Target, a SUKH-4 family immunity protein from an unclassified Streptomyces: MPHAVDRSVMEAAFGPDVLVTLDEDTVSGVPHAATRAFLVDVGLPDETDKWFELDEGFSEGDVRLGEIYPEVGAHYGNLPEGGLDWISLGAIPYDDIAVDHTTGTVWCLPDGSSEIYPLNKDIHSFAAFLCALERERPNYDLAVAGGIADPEAAAARLAEEFTRLDPTSVDRPEGTWQRVLGYVREAIPE

Starting minibinder: MRRRKLTPEEEEEVEEIREEMRDEIDRLEDFLENNENPSKYDRYKYRKAKYRFSWFLRYPAHYLRR

Computed backbone of the complex, before any changes:
């Protein structure tokens, strides 16, 4: 397996109590082994007020995109054959996020477009971006006590790290990660 | 951006969007409260609408640029 985020890295960023994993039975129909292993052994954060919001039914195994969103293929004209069986993960401001269960590619289903696009090469890269955002949080989120915030510098470091970890993930000027970096540059806590 | 003043036109646009998002949430709440057996999709739409509204209230200027 390539280097990636493991359970301990995710626990450092989010805490063990919020990471949700899936039962092996739930993912038995997922051919992509690295994705299965991540979903069973590592998990994703179920936490409010963070960048990623996990789908409500995820912990109960209700994860198939076509069951959650029956009209997804009518809405997104370029949804590949088999996209109804993709694993829905959740949302990052305004966009739905799913992983192709056969290739491991993480896709963005954008709120403002009828065309999906690849967001991250795999779920490990997607999770690594989430960890990086939390690691940098004291440097851009004024609500985090005690820090001297420099949001522009934090966004620059994040952009460099995103590019290093998953080069094409930030190529779209209006893509999910560029929008997140825009929020970081201008983040003011409520 | 989020620290800059919105123009009067931007403020008016933000107000209109706020009302639209609130109305959508109200419709979905009413539907869910009066439906004995809402689908997974009905619940998904409601949760998504609430999530979008929360982010919009926090960062309206970013929404205008999306």
């Amino acid at each position: 397996m390539p280097h990636a985020v493991d359970r301990s890295v995710m626990e450092a960023a989010f805490g063990p109590d919020v990471l949700v994993t899936l039962d092996e039975d739930t993912v038995s129909g997922v051919p992509h082994a690295a994705t299965r292993a991540f979903l069973v052994d590592v998990g994703l954060p179920d936490e409010t007020d963070k960048w990623f919001e996990l789908d409500e039914g995820f912990s109960e195994g209700d994860v198939r995109l076509g069951e959650i969103y029956p009209e997804v293929g009518a809405h997104y004209g370029n949804l590949p054959e088999g996209g109804l069986d993709w694993i829905s993960l959740g949302a990052i401001p305004y966009d739905d996020i799913a992983v192709d269960h056969t290739t491991g590619t993480v896709w963005c289903l954008p709120d403002g477009s009828s065309e999906i696009y690849p967001l991250n090469k795999d779920i490990h890269s997607f999770a690594a971006f989430l960890c990086a955002l939390e690691r940098e949080r004291p440097n851009y989120d004024l609500a985090v006590a005690g820090g001297i915030a420099d949001p522009e510098a934090a966004a620059a470091r994040l952009a460099e790290e995103f590019t290093r970890l998953d080069p094409t993930s930030v190529d779209r000027p209006e893509g999910t990660w560029q929008r997140v970096l825009g929020y970081v540059r201008e983040a003011i806590p409520e | 951006m989020r620290r800059r003043k919105l123009t009067p036109e931007e403020e008016e646009e933000v107000e209109e969007i706020r009302e639209e998002m609130r109305d959508e949430i109200d419709r979905l709440e009413d539907f869910l409260e009066n439906n004995e057996n809402p689908s997974k999709y009905d619940r998904y739409k409601y949760r998504k609408a609430k999530y979008r509204f929360s982010w919009f209230l926090r960062y309206p200027a970013h929404y205008l640029r999306r």

All structures and effects on binding described here are computed estimates, and none has been tested by experiment.

## Mutant 1: W55Y

Q: Compare the W55Y mutant with the starting design: which is predicted to bind the target more tightly?

A: The starting design, which stays as the current lead. W55, in the binder's second helix, rests against the target's W51, P93, Y94 and Y183, a largely nonpolar cluster of rings. With tyrosine, the binder has no reliably predicted position, so its new contacts are unknown. Tryptophan's broad double ring probably covers this surface better than a smaller ring with a polar tip.

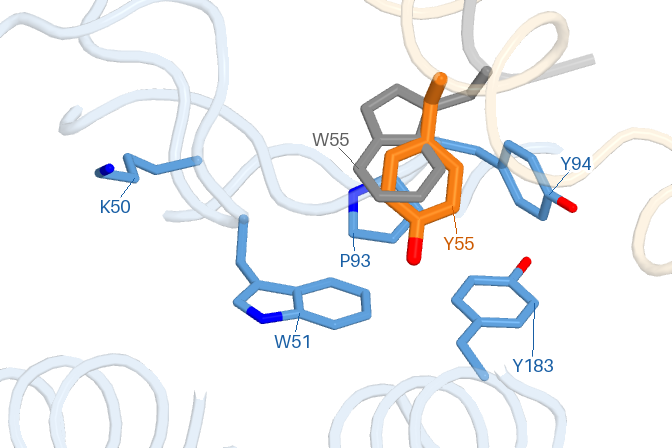
W55Y is shown with the old side chain in gray, the new one in orange, and target residues K50, W51, P93, Y94 and Y183 in blue. Only one of the repeated predictions is pictured each time, with dashes for its possible hydrogen bonds; the text goes by what most predictions agree on, which may be fewer bonds.

## Mutant 2: M1K

Q: Is predicted binding to the target worse or better with M1K?

A: Neither; it is about the same, and M1 stays. This methionine, in the binder's opening loop, has no lasting contact with the target. Lysine reaches the target's E190 and forms a salt bridge, while the binder's H62 loses its hydrogen bond and packing with target E186. The gain and loss may cancel, or a charge pair at a chain end may simply be worth little.

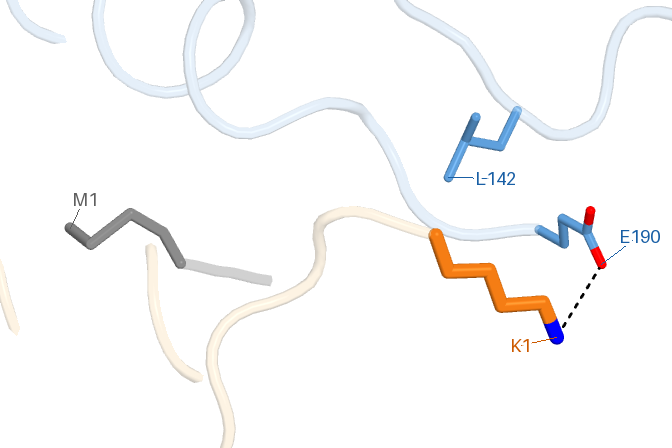
M1K appears near target L142 and E190, with the old binder overlaid on the new pose.

## Mutant 3: Y63F

Q: Is Y63F bad news for binding?

A: No, the prediction is neutral, and the mutation is not kept. Y63, in the binder's third helix, lies against the target's Y94, and phenylalanine does the same. The two side chains differ only by a hydroxyl, which suggests that the ring supplies whatever this position contributes.

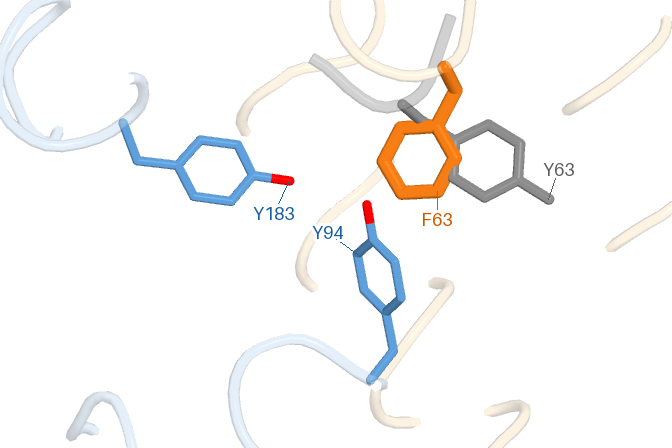
Y63F is shown beside target Y94 and Y183.

## Mutant 4: Y41F

Q: What is the verdict on Y41F?

A: Neutral, with predicted binding essentially unchanged, so Y41 stays. In the binder's second helix, either ring sits against the target's Y69 and P70, so the hydroxyl seems dispensable in this design. Elsewhere, binder R47 trades its contact with target E56 for a salt bridge to D55, binder Y51 meets target I92, and binder W55 gains a backbone hydrogen bond with target Y94. These shifts bring no clear net benefit.

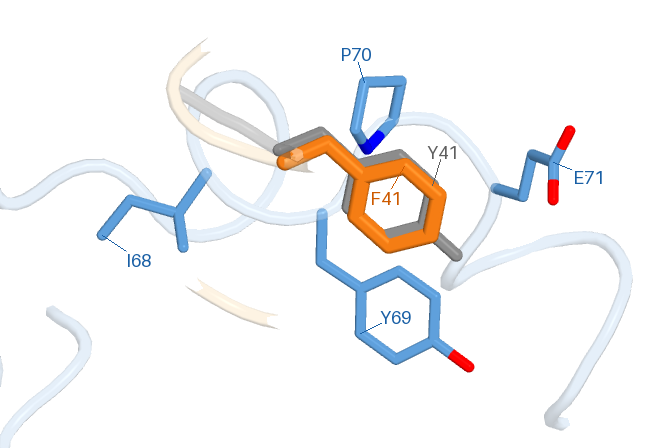
Y41F is shown with target I68, Y69, P70 and E71.

## Mutant 5: R65I

Q: Would the R65I mutant be expected to bind less well than the current lead?

A: No, about as well, and the lead is unchanged. Position 65 lies in the binder's third helix, where neither arginine nor isoleucine makes a persistent contact with the target. That probably explains why replacing a long, charged side chain with a branched, nonpolar one matters so little.

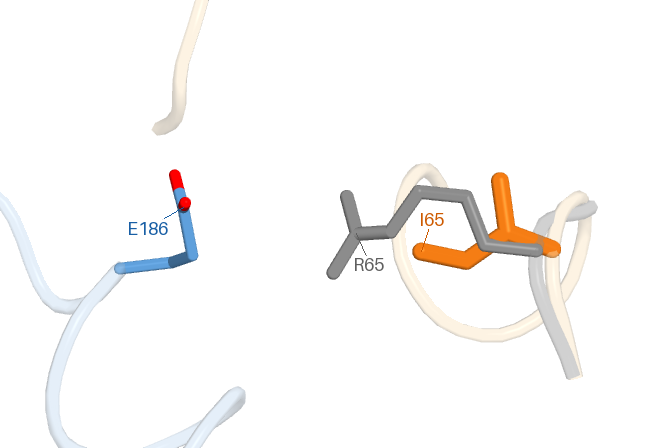
R65I is shown with target E186.

## Mutant 6: Y44W

Q: Between the Y44W mutant and the current lead, which has the tighter predicted binding?

A: The mutant, which becomes the current lead. Y44, in the binder's second helix, touches the target's I68 and Y69 and hydrogen bonds to its D96. Tryptophan keeps the I68 and Y69 contacts, lies against target D55 and D96, and hydrogen bonds to D55 instead.

The larger ring probably covers more of this mixed nonpolar and acidic patch while still offering a hydrogen bond donor. Elsewhere, binder R47 gains a salt bridge with target D46 and binder Y51 meets target I92, while binder H62 loses its packing against target E186.

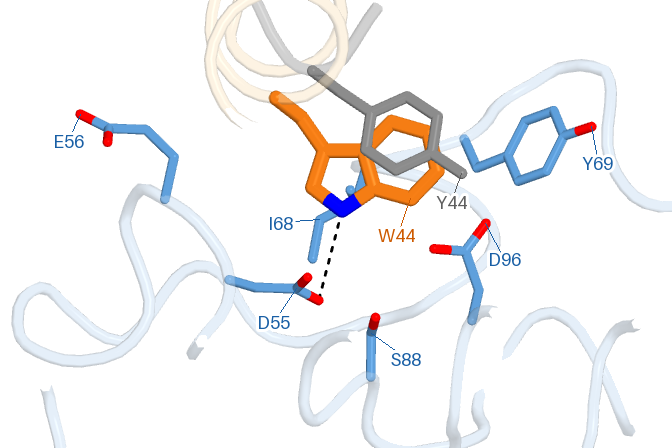
Y44W is shown among target D55, E56, I68, Y69, S88 and D96.

## Mutant 7: R43Y

Q: Does R43Y make modeled binding worse or better?

A: Far worse, so R43 stays. This arginine in the binder's second helix only grazes the target's E56, yet the tyrosine mutant cannot be placed on the target with confidence. So light a contact does not explain so large a loss. One possibility is that the positive charge helps attract this acidic surface even without a close pairing.

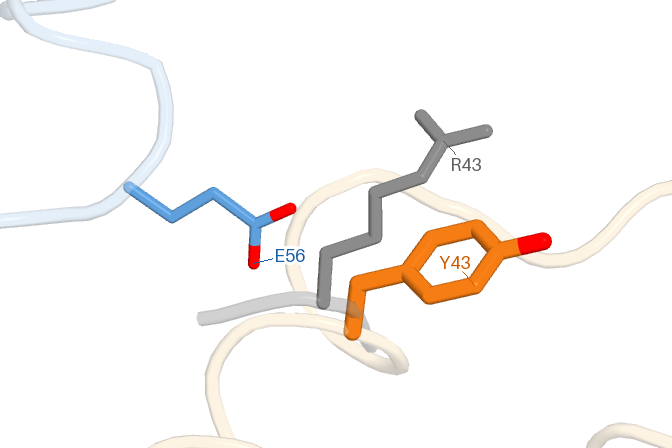
R43Y is shown near target E56.

## Mutant 8: K48A

Q: Does K48A spell trouble for binding?

A: Yes, predicted binding suffers greatly, and the mutation is dropped. From the binder's second helix, K48 forms salt bridges with the target's D55 and D96 and touches its A91. Alanine has neither the charge nor the reach to pair with those aspartates, and no dependable bound arrangement emerges for the mutant. A long, positive side chain here appears to anchor the helix.

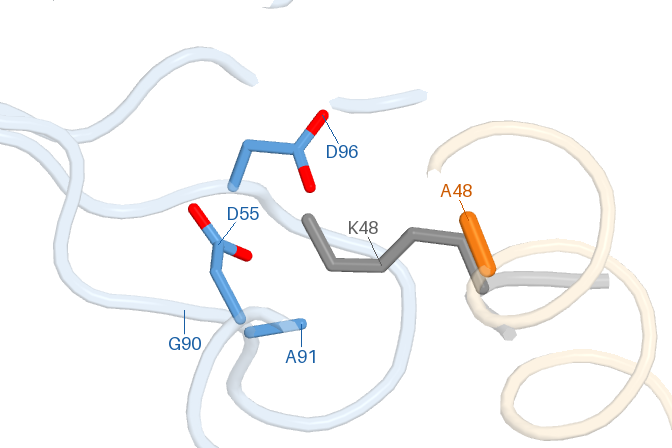
K48A is shown with target D55, G90, A91 and D96.

## Mutant 9: Y41I

Q: Is the Y41I mutant predicted to bind less well than the current lead?

A: Yes, far less well, and Y41 is retained. In the current lead, this binder tyrosine lies along the target's I68, Y69 and P70 and hydrogen bonds to its E71. With isoleucine, the binder's placement becomes uncertain. Since phenylalanine is tolerated in the starting design, the likelier cause is the loss of the flat ring, which a shorter, branched side chain cannot imitate.

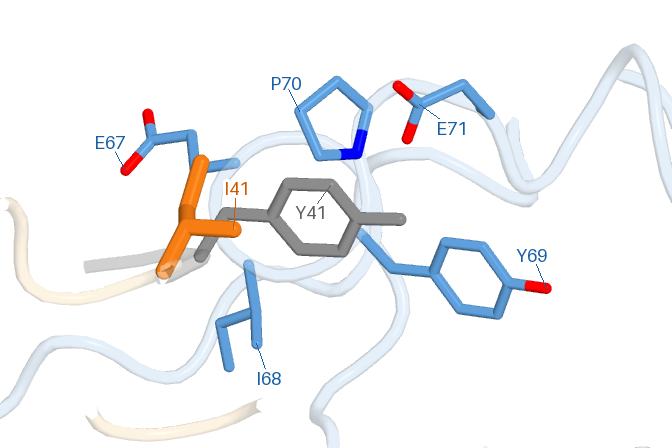
Y41I is shown beside target E67, I68, Y69, P70 and E71.

## Mutant 10: K48R

Q: How does the verdict fall on K48R?

A: Favorably: predicted binding improves, and the current lead now carries Y44W and K48R. Arginine preserves lysine's salt bridges with the target's D55 and D96 and its contact with A91. It also touches target G90 and hydrogen bonds to that residue's backbone. Its flat, charged head has several donors, which plausibly lets it serve the aspartates and the backbone at once.

Other contacts shift too. Binder R2 forms a salt bridge with target E152 and binder R3 meets target P189, while binder W44 lets go of target D55 and binder R47 loses its bridge to target D46.

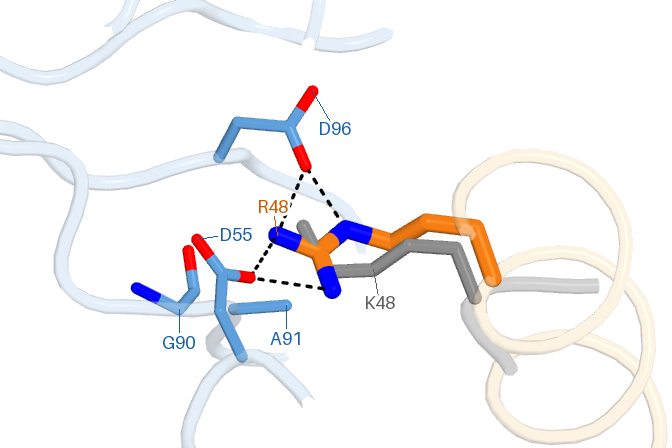
K48R is shown with target D55, G90, A91 and D96.

## Mutant 11: Y59G

Q: Set the Y59G mutant beside the current lead: which is expected to bind more tightly?

A: The mutant, so Y59G joins Y44W and K48R in the current lead. Y59, in the loop between the binder's second and third helices, contacts the target's Y183, I188 and P189 and hydrogen bonds to the I188 backbone. Glycine only brushes target Y94 and Y183, so the local contacts do not explain the gain.

Nearby, however, binder R52 gains a salt bridge with target D96 and settles against D111, and binder W55 adds a backbone hydrogen bond with target Y94. In exchange, binder R2 and R3 lose their packing against target E152 and P189, and binder R65 loses a salt bridge with target E186. A smaller, more flexible loop residue may let the second helix seat better at the expense of peripheral contacts.

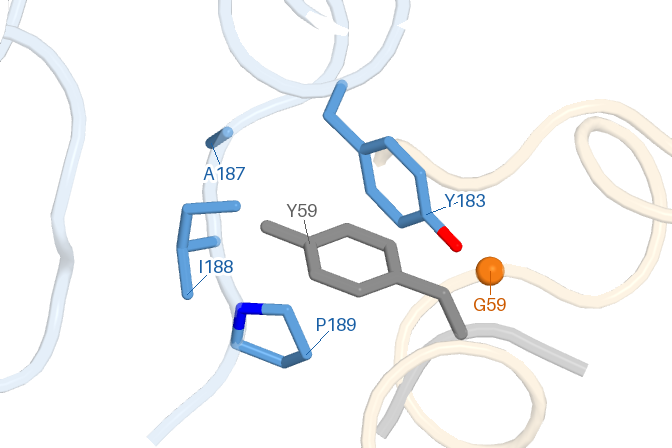
Y59G is shown with target Y183, A187, I188 and P189.

## Mutant 12: Y41M

Q: With Y41M, is computed binding better or worse?

A: Worse, and the current lead stands. The binder's Y41 now rests against the target's Y69, P70 and E71, with a hydrogen bond to E71. Methionine keeps P70 and touches I68 but gives up Y69 and E71. Binder R52 and R66 also lose their packing against target D111 and G112, respectively. Together with the phenylalanine and isoleucine results, this suggests that nonpolar character alone is insufficient and that the site prefers an aromatic ring.

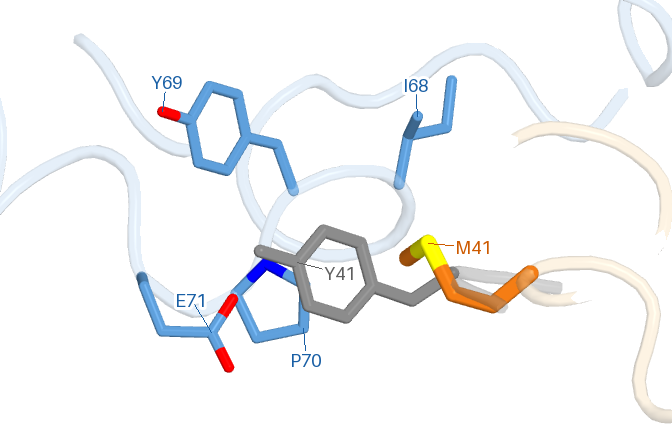
Y41M is shown beside target I68, Y69, P70 and E71.

## Mutant 13: W55F

Q: Plainly put, is W55F bad news for binding?

A: Yes, predicted binding falls sharply, so W55 stays. In the current lead, this tryptophan nestles among the target's W51, P93, Y94, Y183 and I188, with backbone hydrogen bonds to Y94 and Y183. Phenylalanine keeps only the packing against W51, P93 and Y183.

Binder F56 picks up contact with target Y94, but binder Y51 loses its hydrogen bond to the target's A91 backbone and its contact with I92, and binder R66 leaves target G112. Both single-ring replacements fare worse than tryptophan, so the site probably needs the full size and shape of its indole.

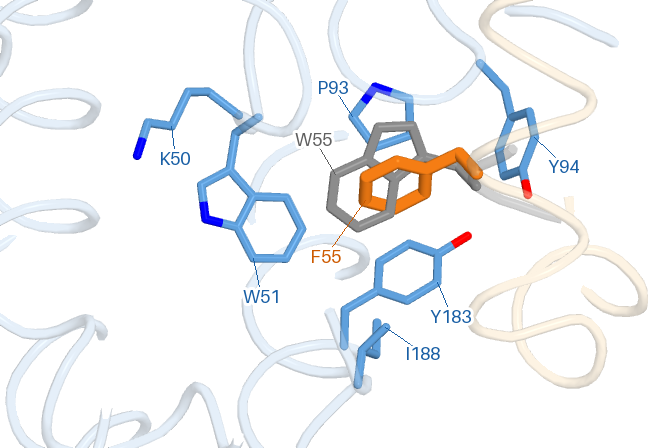
W55F is shown among target K50, W51, P93, Y94, Y183 and I188.

## Mutant 14: K40I

Q: What verdict does K40I receive?

A: Unfavorable, with far weaker predicted binding, and K40 is kept. This lysine in the binder's second helix lies against the target's D62 and forms a salt bridge with it. The mutant is modeled in a different pose, where I40 meets target W51, Y140, D141, Y183 and A187 and makes a backbone hydrogen bond with D141. Those contacts reflect a relocated binder and say little about fit at the original site. The charge pair with D62 probably helps set the binder's orientation.

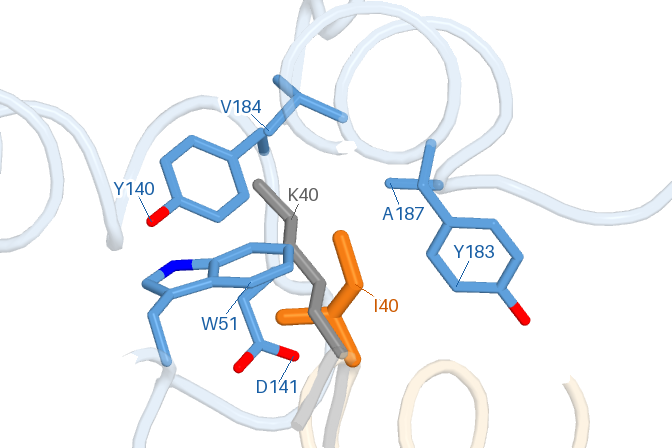
K40I appears with target W51, Y140, D141, Y183, V184 and A187, with the old binder overlaid on the new pose.

## Mutant 15: R47N

Q: Would the R47N mutant hold the target less well than the current lead?

A: No, it is predicted to bind about as well, and it is not carried forward. R47, in the binder's second helix, leans against the target's E56 without forming a salt bridge. Asparagine hydrogen bonds to the same glutamate. The positive charge seems dispensable here, at least when a neutral polar group maintains the contact.

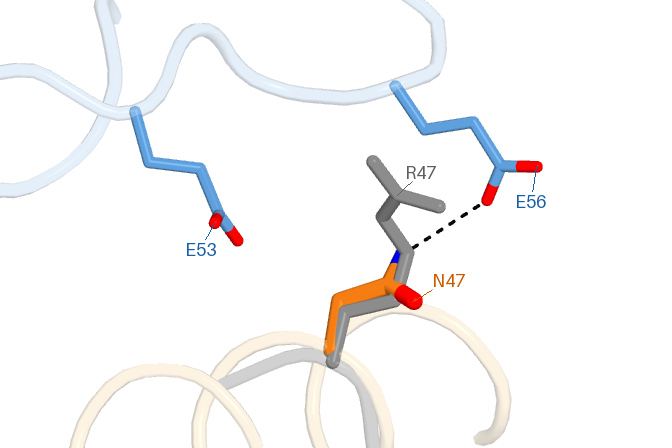
R47N is shown near target E53 and E56.

## Mutant 16: R47K

Q: Compare the R47K mutant with the current lead: which binds more tightly in the predictions?

A: Neither; they look equivalent, and R47 stays. Lysine lies against the target's E56 just as arginine does. Unlike binder position 48, where arginine adds a hydrogen bond to the target's backbone, position 47 appears to make no special use of arginine's head group.

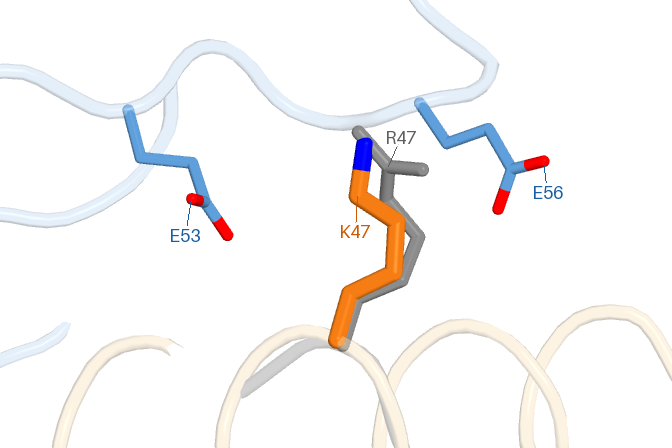
R47K is shown near target E53 and E56.

## What the predictions favor

The best design overall carries Y44W, K48R and Y59G. It is predicted to bind far better than the starting design, and its interface is modeled with confidence.

Final minibinder: MRRRKLTPEEEEEVEEIREEMRDEIDRLEDFLENNENPSKYDRWKYRRAKYRFSWFLRGPAHYLRR

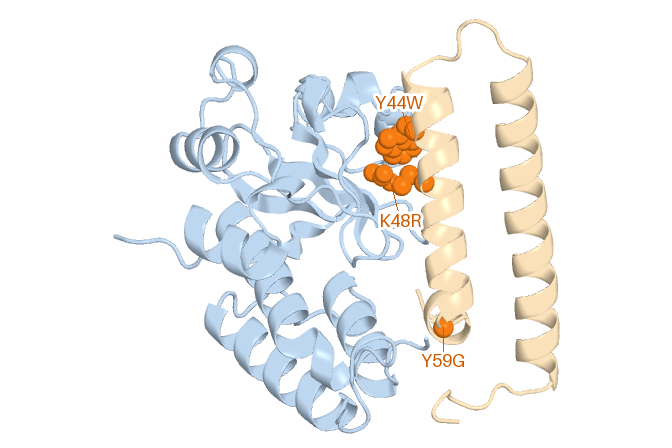
The whole final complex is shown with the target in pale blue, the binder in pale orange, and the side chains that differ from the start as orange spheres.

The predictions favor a binder whose second helix offers aromatic rings to the target's nonpolar patches and positive charges to its acidic residues. Tryptophan is preferred at binder position 55, against target W51, P93, Y94 and Y183, and at position 44, against target I68 and Y69. Position 41 favors an aromatic ring beside target Y69 and P70.

The favored charges are arginine at 48, for target D55, D96 and the G90 backbone, lysine at 40, for target D62, and arginine at 43, which forms a salt bridge with target E56 in the final model. Binder Y51 and R52 also contact the target extensively, though no mutant tests them. At loop position 59, glycine is favored over tyrosine, while positions 1, 47, 63 and 65 tolerate the mutations tried.

The predictions argue against shrinking the binder's W55 to a single ring, replacing its Y41 with a nonaromatic side chain, or removing the positive charge at 40, 43 or 48.